The target is a tail protein.

Target sequence: MKTAKDLLERASILLLDEGFTRWTLAELCKWINDGQLEIVIQKPSATARTVNLTMVEGTLQSIPAGYNSILRPVRNVRGEQSDRLPRKVITVAAAEGINSIMPGWHDPYSAPFKQQVAHFIFDEANPRQFYVYPGNNGTGIIEAVLSANPQEVTPKGDPLELESYDVPLGIEDIYFPALTYFVMYRAFAKDTQYAGSAQRATMFYQQFANALGIQVTVETNMSPNVKAGVGGAAVGVDQ

Starting binder sequence: NSDAEDLQEWVEELKELARRLLKKYKDDPEAVKLAEKALKKLDDADADNFQDLIQAAFEVIEMLEEIFER

Backbone model:
Amino acid sequence: MKTAKDLLERASILLLDEGFTRWTLAELCKWINDGQLEIVIQKPSATARTVNLTMVEGTLQSIPAGYNSILRPVRNVRGEQSDRLPRKVITVAAAEGINSIMPGWHDPYSAPFKQQVAHFIFDEANPRQFYVYPGNNGTGIIEAVLSANPQEVTPKGDPLELESYDVPLGIEDIYFPALTYFVMYRAFAKDTQYAGSAQRATMFYQQFANALGIQVTVETNMSPNVKAGVGGAAVGVDQ
Amino acid sequence: NSDAEDLQEWVEELKELARRLLKKYKDDPEAVKLAEKALKKLDDADADNFQDLIQAAFEVIEMLEEIFER
């Protein structure tokens, strides 16, 4: 399992700054945390967890703290632990369809609230909320896939000591290269006063995006010079 | 500028890193092979071709990352 220490060590070597004199451990760690959030924003499934959600009375439901969005429902379940017996499946529905067929579905006197969920309705405006039909009587439990907030990396002990960062990262190891590229991007973006840093930052951001499988459009001033094949000749200056 | 000079400087820094890894991992034949391959890739890159330099740099970073996984 990769740790923040592992990433800080790799970054320090790639940056040729193993003493953390140009980029401090605290600053690099902040960029680790920024990168974890960016990964989850771009790819919410990166922290996907299957959890049991206990319903509240009504149609409107919320996800618990520690999660940023609900990705999909799975099924109704009977208990909170080890309930392996399947209950009714849940189908995703659009509110517009339910509004047409059962316009009173939010009102328990028009549409009785029940224990099991038949339909799940995403709230497109608020990813931390969703609706269920029938409205729940407050005793239902569903299995759902949620996107968790990545665990924040915080040093345990002296923040000036690399060993204090021997703590787990908040993302899976398969994202370790992407997270490293993000930290490199931020390091070179900060240091734009040196020749080459802005170009390196752009390249690392592109590699971060490529590692996540997302398309990023980046305009670069170098493409025309490379096409011409005369990099040195275009240096310049005519007057 | 500029951009080509930037990339050439970056290539030289990657060569230095590869040389440091050769010394550090001298007792690991697979790591030595990767570091030597990285140096050759950087030496073979066309210094006047921006795309060739970029591709070489990131191919080398991937080779160095394989060394780090050891």

All structures and outcomes here are computed: a prediction of the interface, not an experiment, decides how each variant fares.

## Variant 1: K24R

The starting design is the first reference. It has no reliable placement on the target, so binder K24, in helix 1, has no known contacts. The K24R variant is predicted to bind about as strongly. The mutation keeps the positive charge, the placement stays uncertain, and K24 is retained.

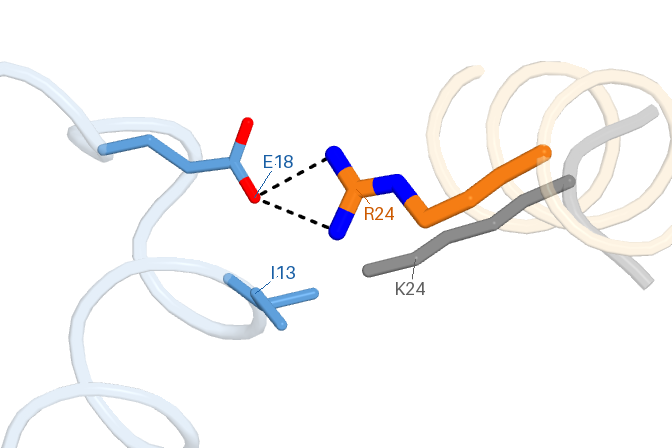
K24R near target I13 and E18, with the old side chain in gray, the new one in orange and target residues in blue. These views use one predicted model apiece and draw its polar contacts as dashes; the description keeps to bonds found in a majority of the models.

## Variant 2: D6N/E13R

Binder D6 and E13 are helix 1 acids with no established partners. With D6N/E13R, the predicted hold on the target loosens. The pair makes the helix more positive, but without a dependable pose no contact explains the loss. Neither mutation is kept.

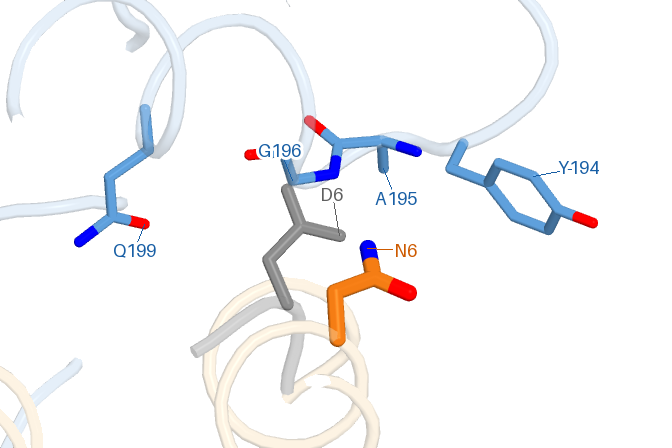
D6N with target Y194, A195, G196 and Q199.

## Variant 3: W10V/R20H

Binder W10 and R20 also lie in helix 1, their contacts unknown. Predicted binding worsens with W10V/R20H, and both are dropped. The complex remains unresolved. Valine suits helices poorly, which may contribute, but the two effects cannot be separated.

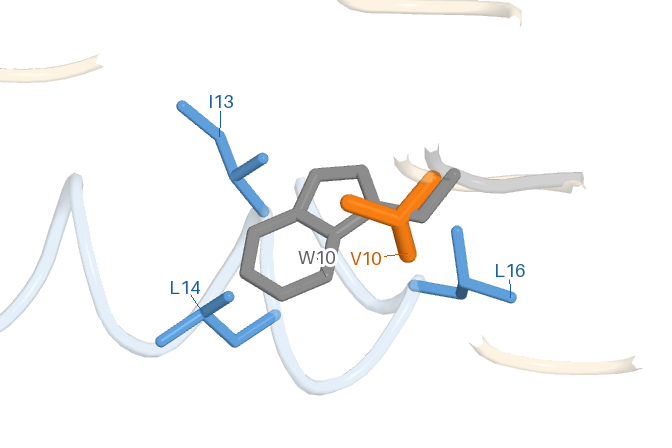
W10V with target I13, L14 and L16, the old binder laid onto the new pose.

## Variant 4: D6M/F50M

Methionine replaces binder D6 in helix 1 and F50 in helix 3, neither of which has a defined contact. With D6M/F50M in place, predicted binding stays level. Trading a charge and a ring for flexible nonpolar side chains yields no settled pose, and the reference stands.

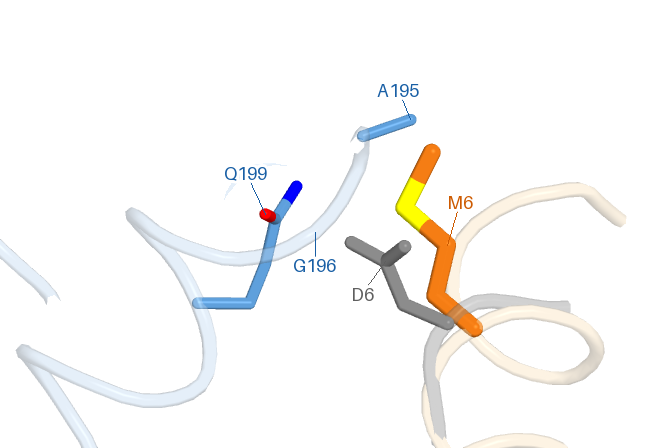
D6M with target A195, G196 and Q199.

## Variant 5: D6N/D48N

Binder D6 and the loop residue D48, both without known partners, become neutral amides. The D6N/D48N variant is expected to bind about as strongly and is not adopted. Its placement is still uncertain. Since D6N is tolerated here, E13R may be the costlier half of variant 2, though it is never tested alone.

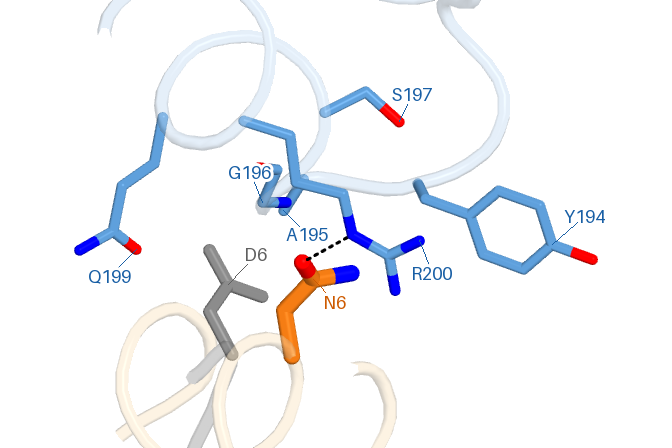
D6N with target Y194, A195, G196, S197, Q199 and R200.

## Variant 6: L17Y/F68Y

Tyrosine replaces binder L17 in helix 1 and F68 in helix 3, where no contacts can be assigned. With L17Y/F68Y, the modelled grip on the target weakens. Both sites gain a hydroxyl and L17Y adds considerable bulk, but no trustworthy pose shows whether either matters. Both are discarded.

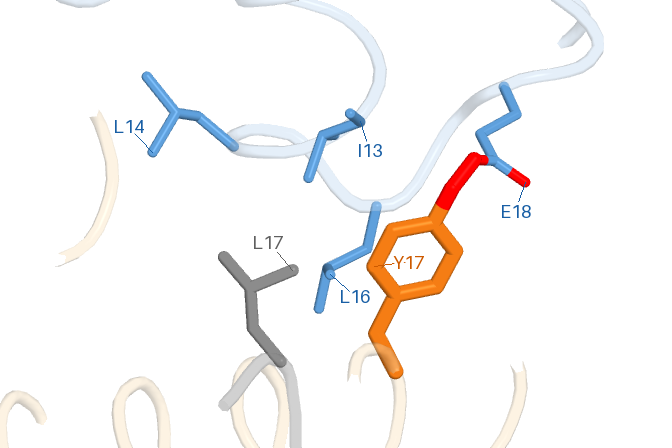
L17Y with target I13, L14, L16 and E18.

## Variant 7: I54T/F68L

Binder I54 and F68 are hydrophobic helix 3 residues with no defined partners. Predicted binding improves with I54T/F68L, which becomes the reference.

The binder now takes a well-defined position. T54 rests against target M203, and L68 against target R10 and I13. Both side chains are smaller than before, which may let helix 3 sit closer, and leucine suits a patch formed by isoleucine and the aliphatic stem of arginine. Neither mutation can be credited alone.

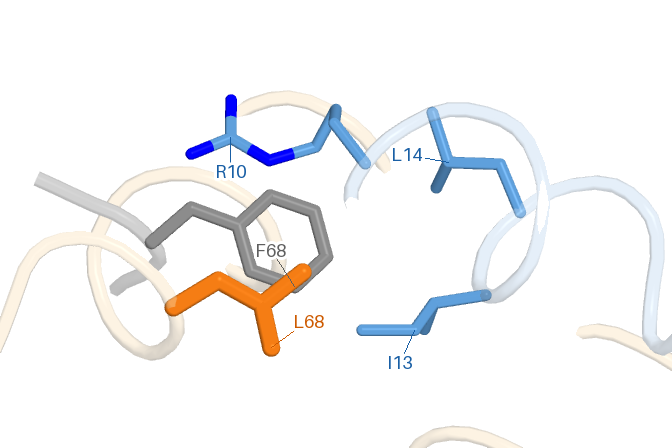
F68L with target R10, I13 and L14.

## Variant 8: D3W/D6E

In helix 1, binder D3 lies against target Q199, while D6 only grazes target A195, G196 and R200. With D3W/D6E in place, computed binding stays level, so the reference is unchanged.

W3 still meets Q199, and the longer E6 contacts G196 and forms a salt bridge with R200. Binder L7 settles onto target M203, but binder F50 leaves Q199. The gains and the loss may offset each other.

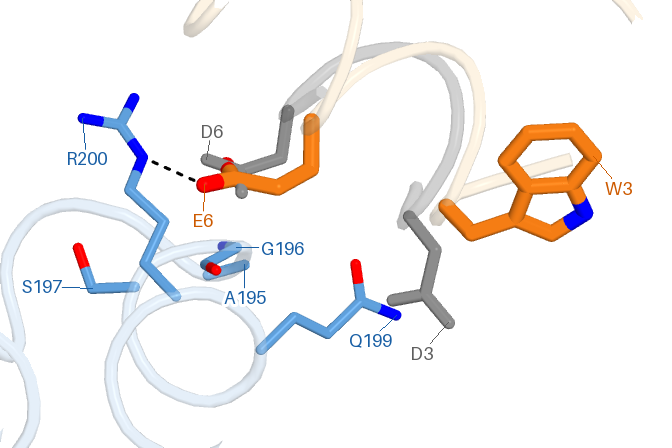
D3W/D6E with target A195, G196, S197, Q199 and R200.

## Variant 9: L7Y

Binder L7, in helix 1, makes only glancing contact with target M203. The L7Y variant is predicted to bind about as strongly, and L7 stays. The larger ring does pack against M203, but binder F50 again loses target Q199, so the extra bulk seems to exchange one contact for another.

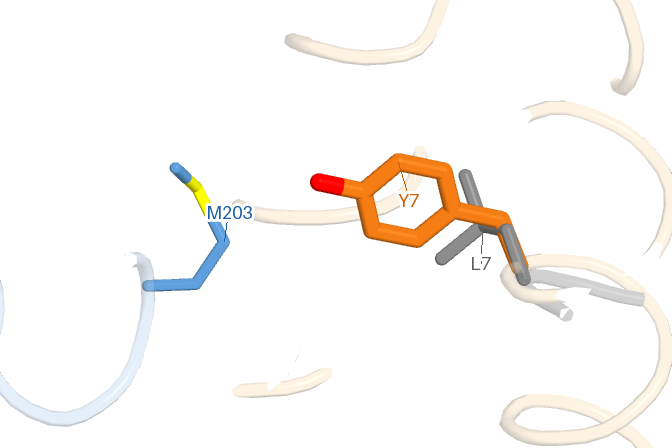
L7Y with target M203.

## Variant 10: F58M/E69D

In helix 3, binder F58 sits on target M203, F204 and Q207, and E69 forms salt bridges with target K2 and R10. With F58M/E69D, the predicted hold tightens, and this variant becomes the reference.

M58 keeps the same partners, while the shorter D69 pairs only with R10. Binder E65 gains contact with target Y181, and binder F50 comes away from target M203. Flexible methionine may fit this surface better than a rigid ring, although the two mutations are not separated. The bridge to K2 appears dispensable.

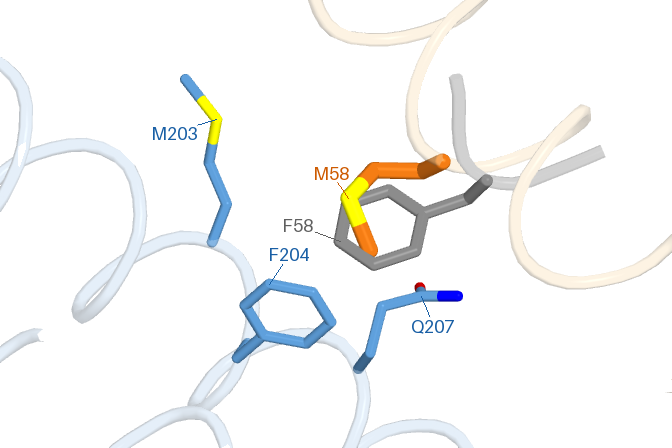
F58M with target M203, F204 and Q207.

## Variant 11: T54V

Binder T54, in helix 3, touches target M203. Predicted binding holds steady with T54V, and threonine is retained. Valine has nearly the same shape, with a methyl replacing the hydroxyl, and makes the same contact. The hydroxyl is therefore probably unimportant.

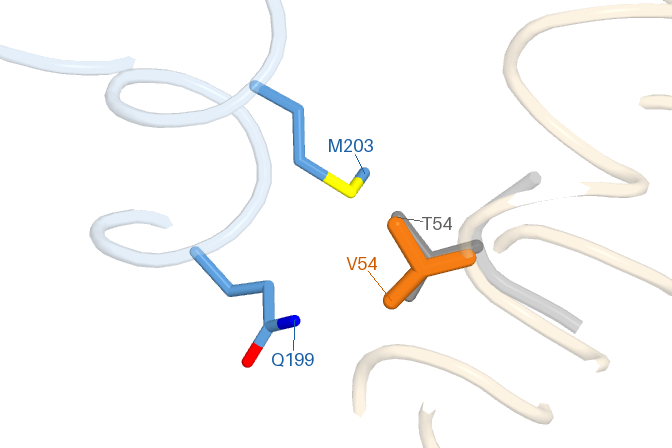
T54V with target Q199 and M203.

## Variant 12: D6E/E62D

In the current reference, binder D6 contacts target G196 and forms a salt bridge with R200, while binder E62, in helix 3, hydrogen-bonds to target Q207. With D6E/E62D in place, predicted binding falls, and both mutations are dropped.

E6 loses the bridge, instead touching A195 and hydrogen-bonding to Q199. D62 bonds to target Y181 as well as Q207, and binder E65 gains target L14. The lost charge pair may outweigh these additions. E6 does reach R200 in variant 8, so its effect seems to depend on context, and E62D may share responsibility.

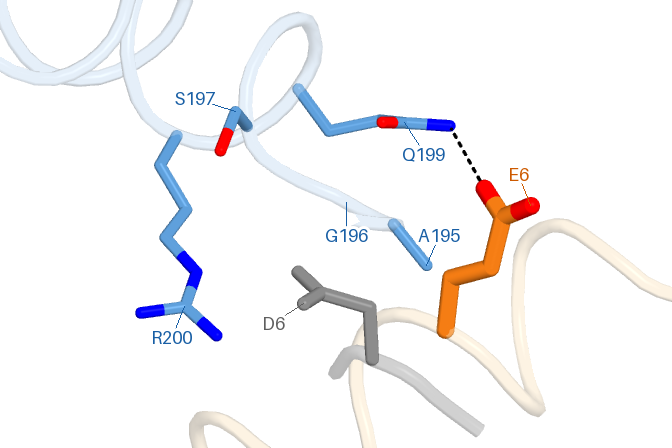
D6E with target A195, G196, S197, Q199 and R200.

## Variant 13: D6K

This mutation reverses the charge of binder D6, which lies against target G196 and pairs with R200. The D6K variant is predicted to bind less strongly, so D6 stays. K6 touches A195 and G196 but cannot bridge to arginine and may repel it. Once the binder is docked, an acid seems to be preferred here.

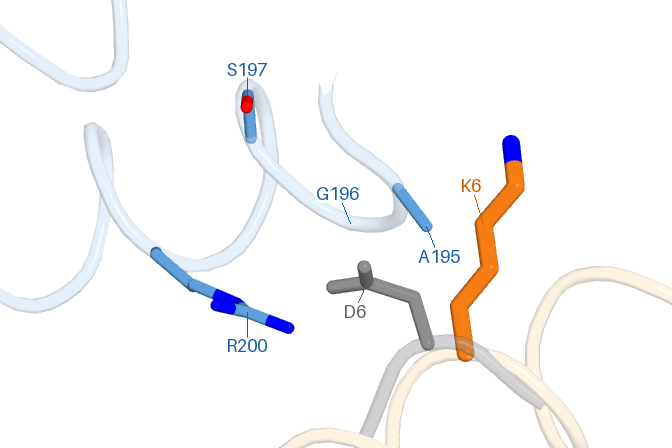
D6K with target A195, G196, S197 and R200.

## Variant 14: L68K/D69F

Near the end of helix 3, binder L68 packs against target R10 and I13, and D69 forms a salt bridge with R10. With L68K/D69F, the predicted hold loosens sharply, and the variant is set aside.

The binder no longer has a reliable placement. Lysine would bring positive charge beside R10 in place of a hydrophobic contact, and phenylalanine cannot form the salt bridge. Either or both could undo what looks like an anchor.

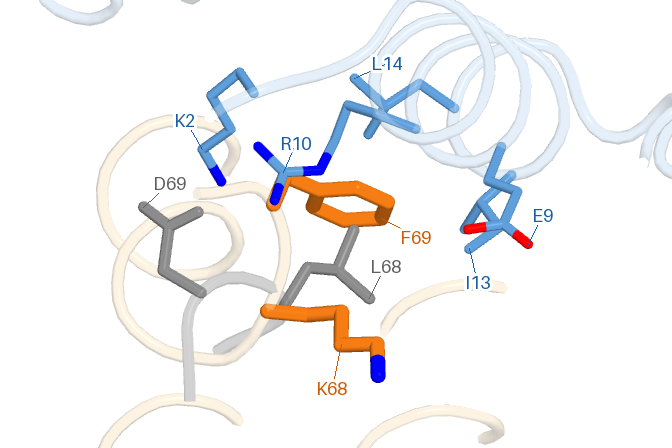
L68K/D69F with target K2, E9, R10, I13 and L14, the variant laid onto the earlier design's pose.

## Variant 15: W10H

Binder W10, in helix 1, lies across target R200, M203 and F204. Predicted binding improves greatly with W10H, which becomes the reference.

H10 keeps the same partners, and the contacts change nearer the start of the helix. Binder D3 gains a hydrogen bond to target S197, D6 shifts its packing from G196 to S197, and L7 meets Q199. The smaller, more polar ring probably lets helix 1 seat better against this target loop while still covering the hydrophobic patch.

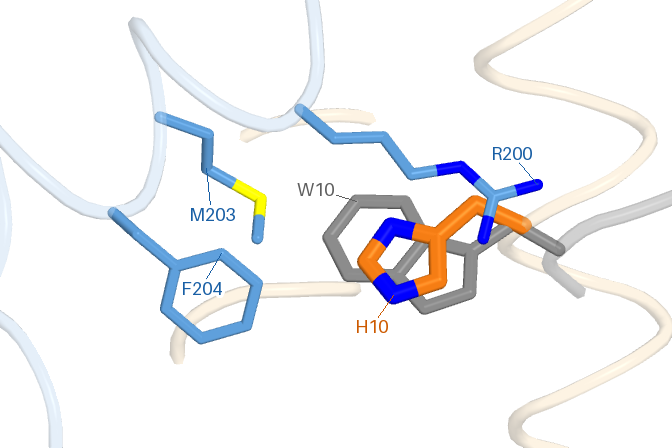
W10H with target R200, M203 and F204.

## The final design

The best design overall carries W10H/I54T/F58M/F68L/E69D. It has a confidently modelled interface and is predicted to bind far better than the start.

Final binder sequence: NSDAEDLQEHVEELKELARRLLKKYKDDPEAVKLAEKALKKLDDADADNFQDLTQAAMEVIEMLEEILDR

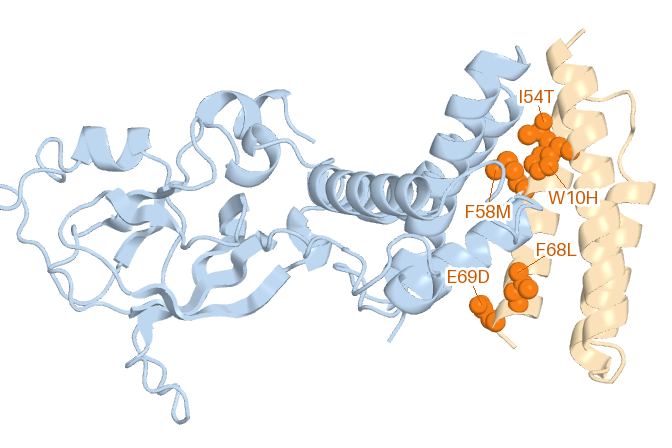
The whole final complex, with the target in pale blue, the binder in pale orange and side chains that differ from the start as orange spheres.

## What the target wants

The predictions favor moderately sized side chains over the target's hydrophobic patches. Around target M203 and F204, these are a compact ring at binder position 10, methionine at 58 and isoleucine at 61, with the M58 backbone also hydrogen-bonding to target Q207. Binder L17 covers target I13, L14 and L16, and L68 lies against R10 and I13. Threonine and valine serve about equally at binder position 54.

They also favor acids facing the target's arginines. Binder D6 and E13 pair with target R200, and binder E65 and D69 with target R10. Hydrogen bonds from binder D3 to target S197 and from E65 to Y181 add to these, while binder L7 and F50 rest on Q199. Several of these roles are seen only in the model and are not tested by single mutations.

The predictions argue against positive charge at binder position 6, against replacing the leucine and acid at 68 and 69 together, and against tryptophan at 10. Larger aromatics at 3 and 7 bring no predicted gain in the variants tried.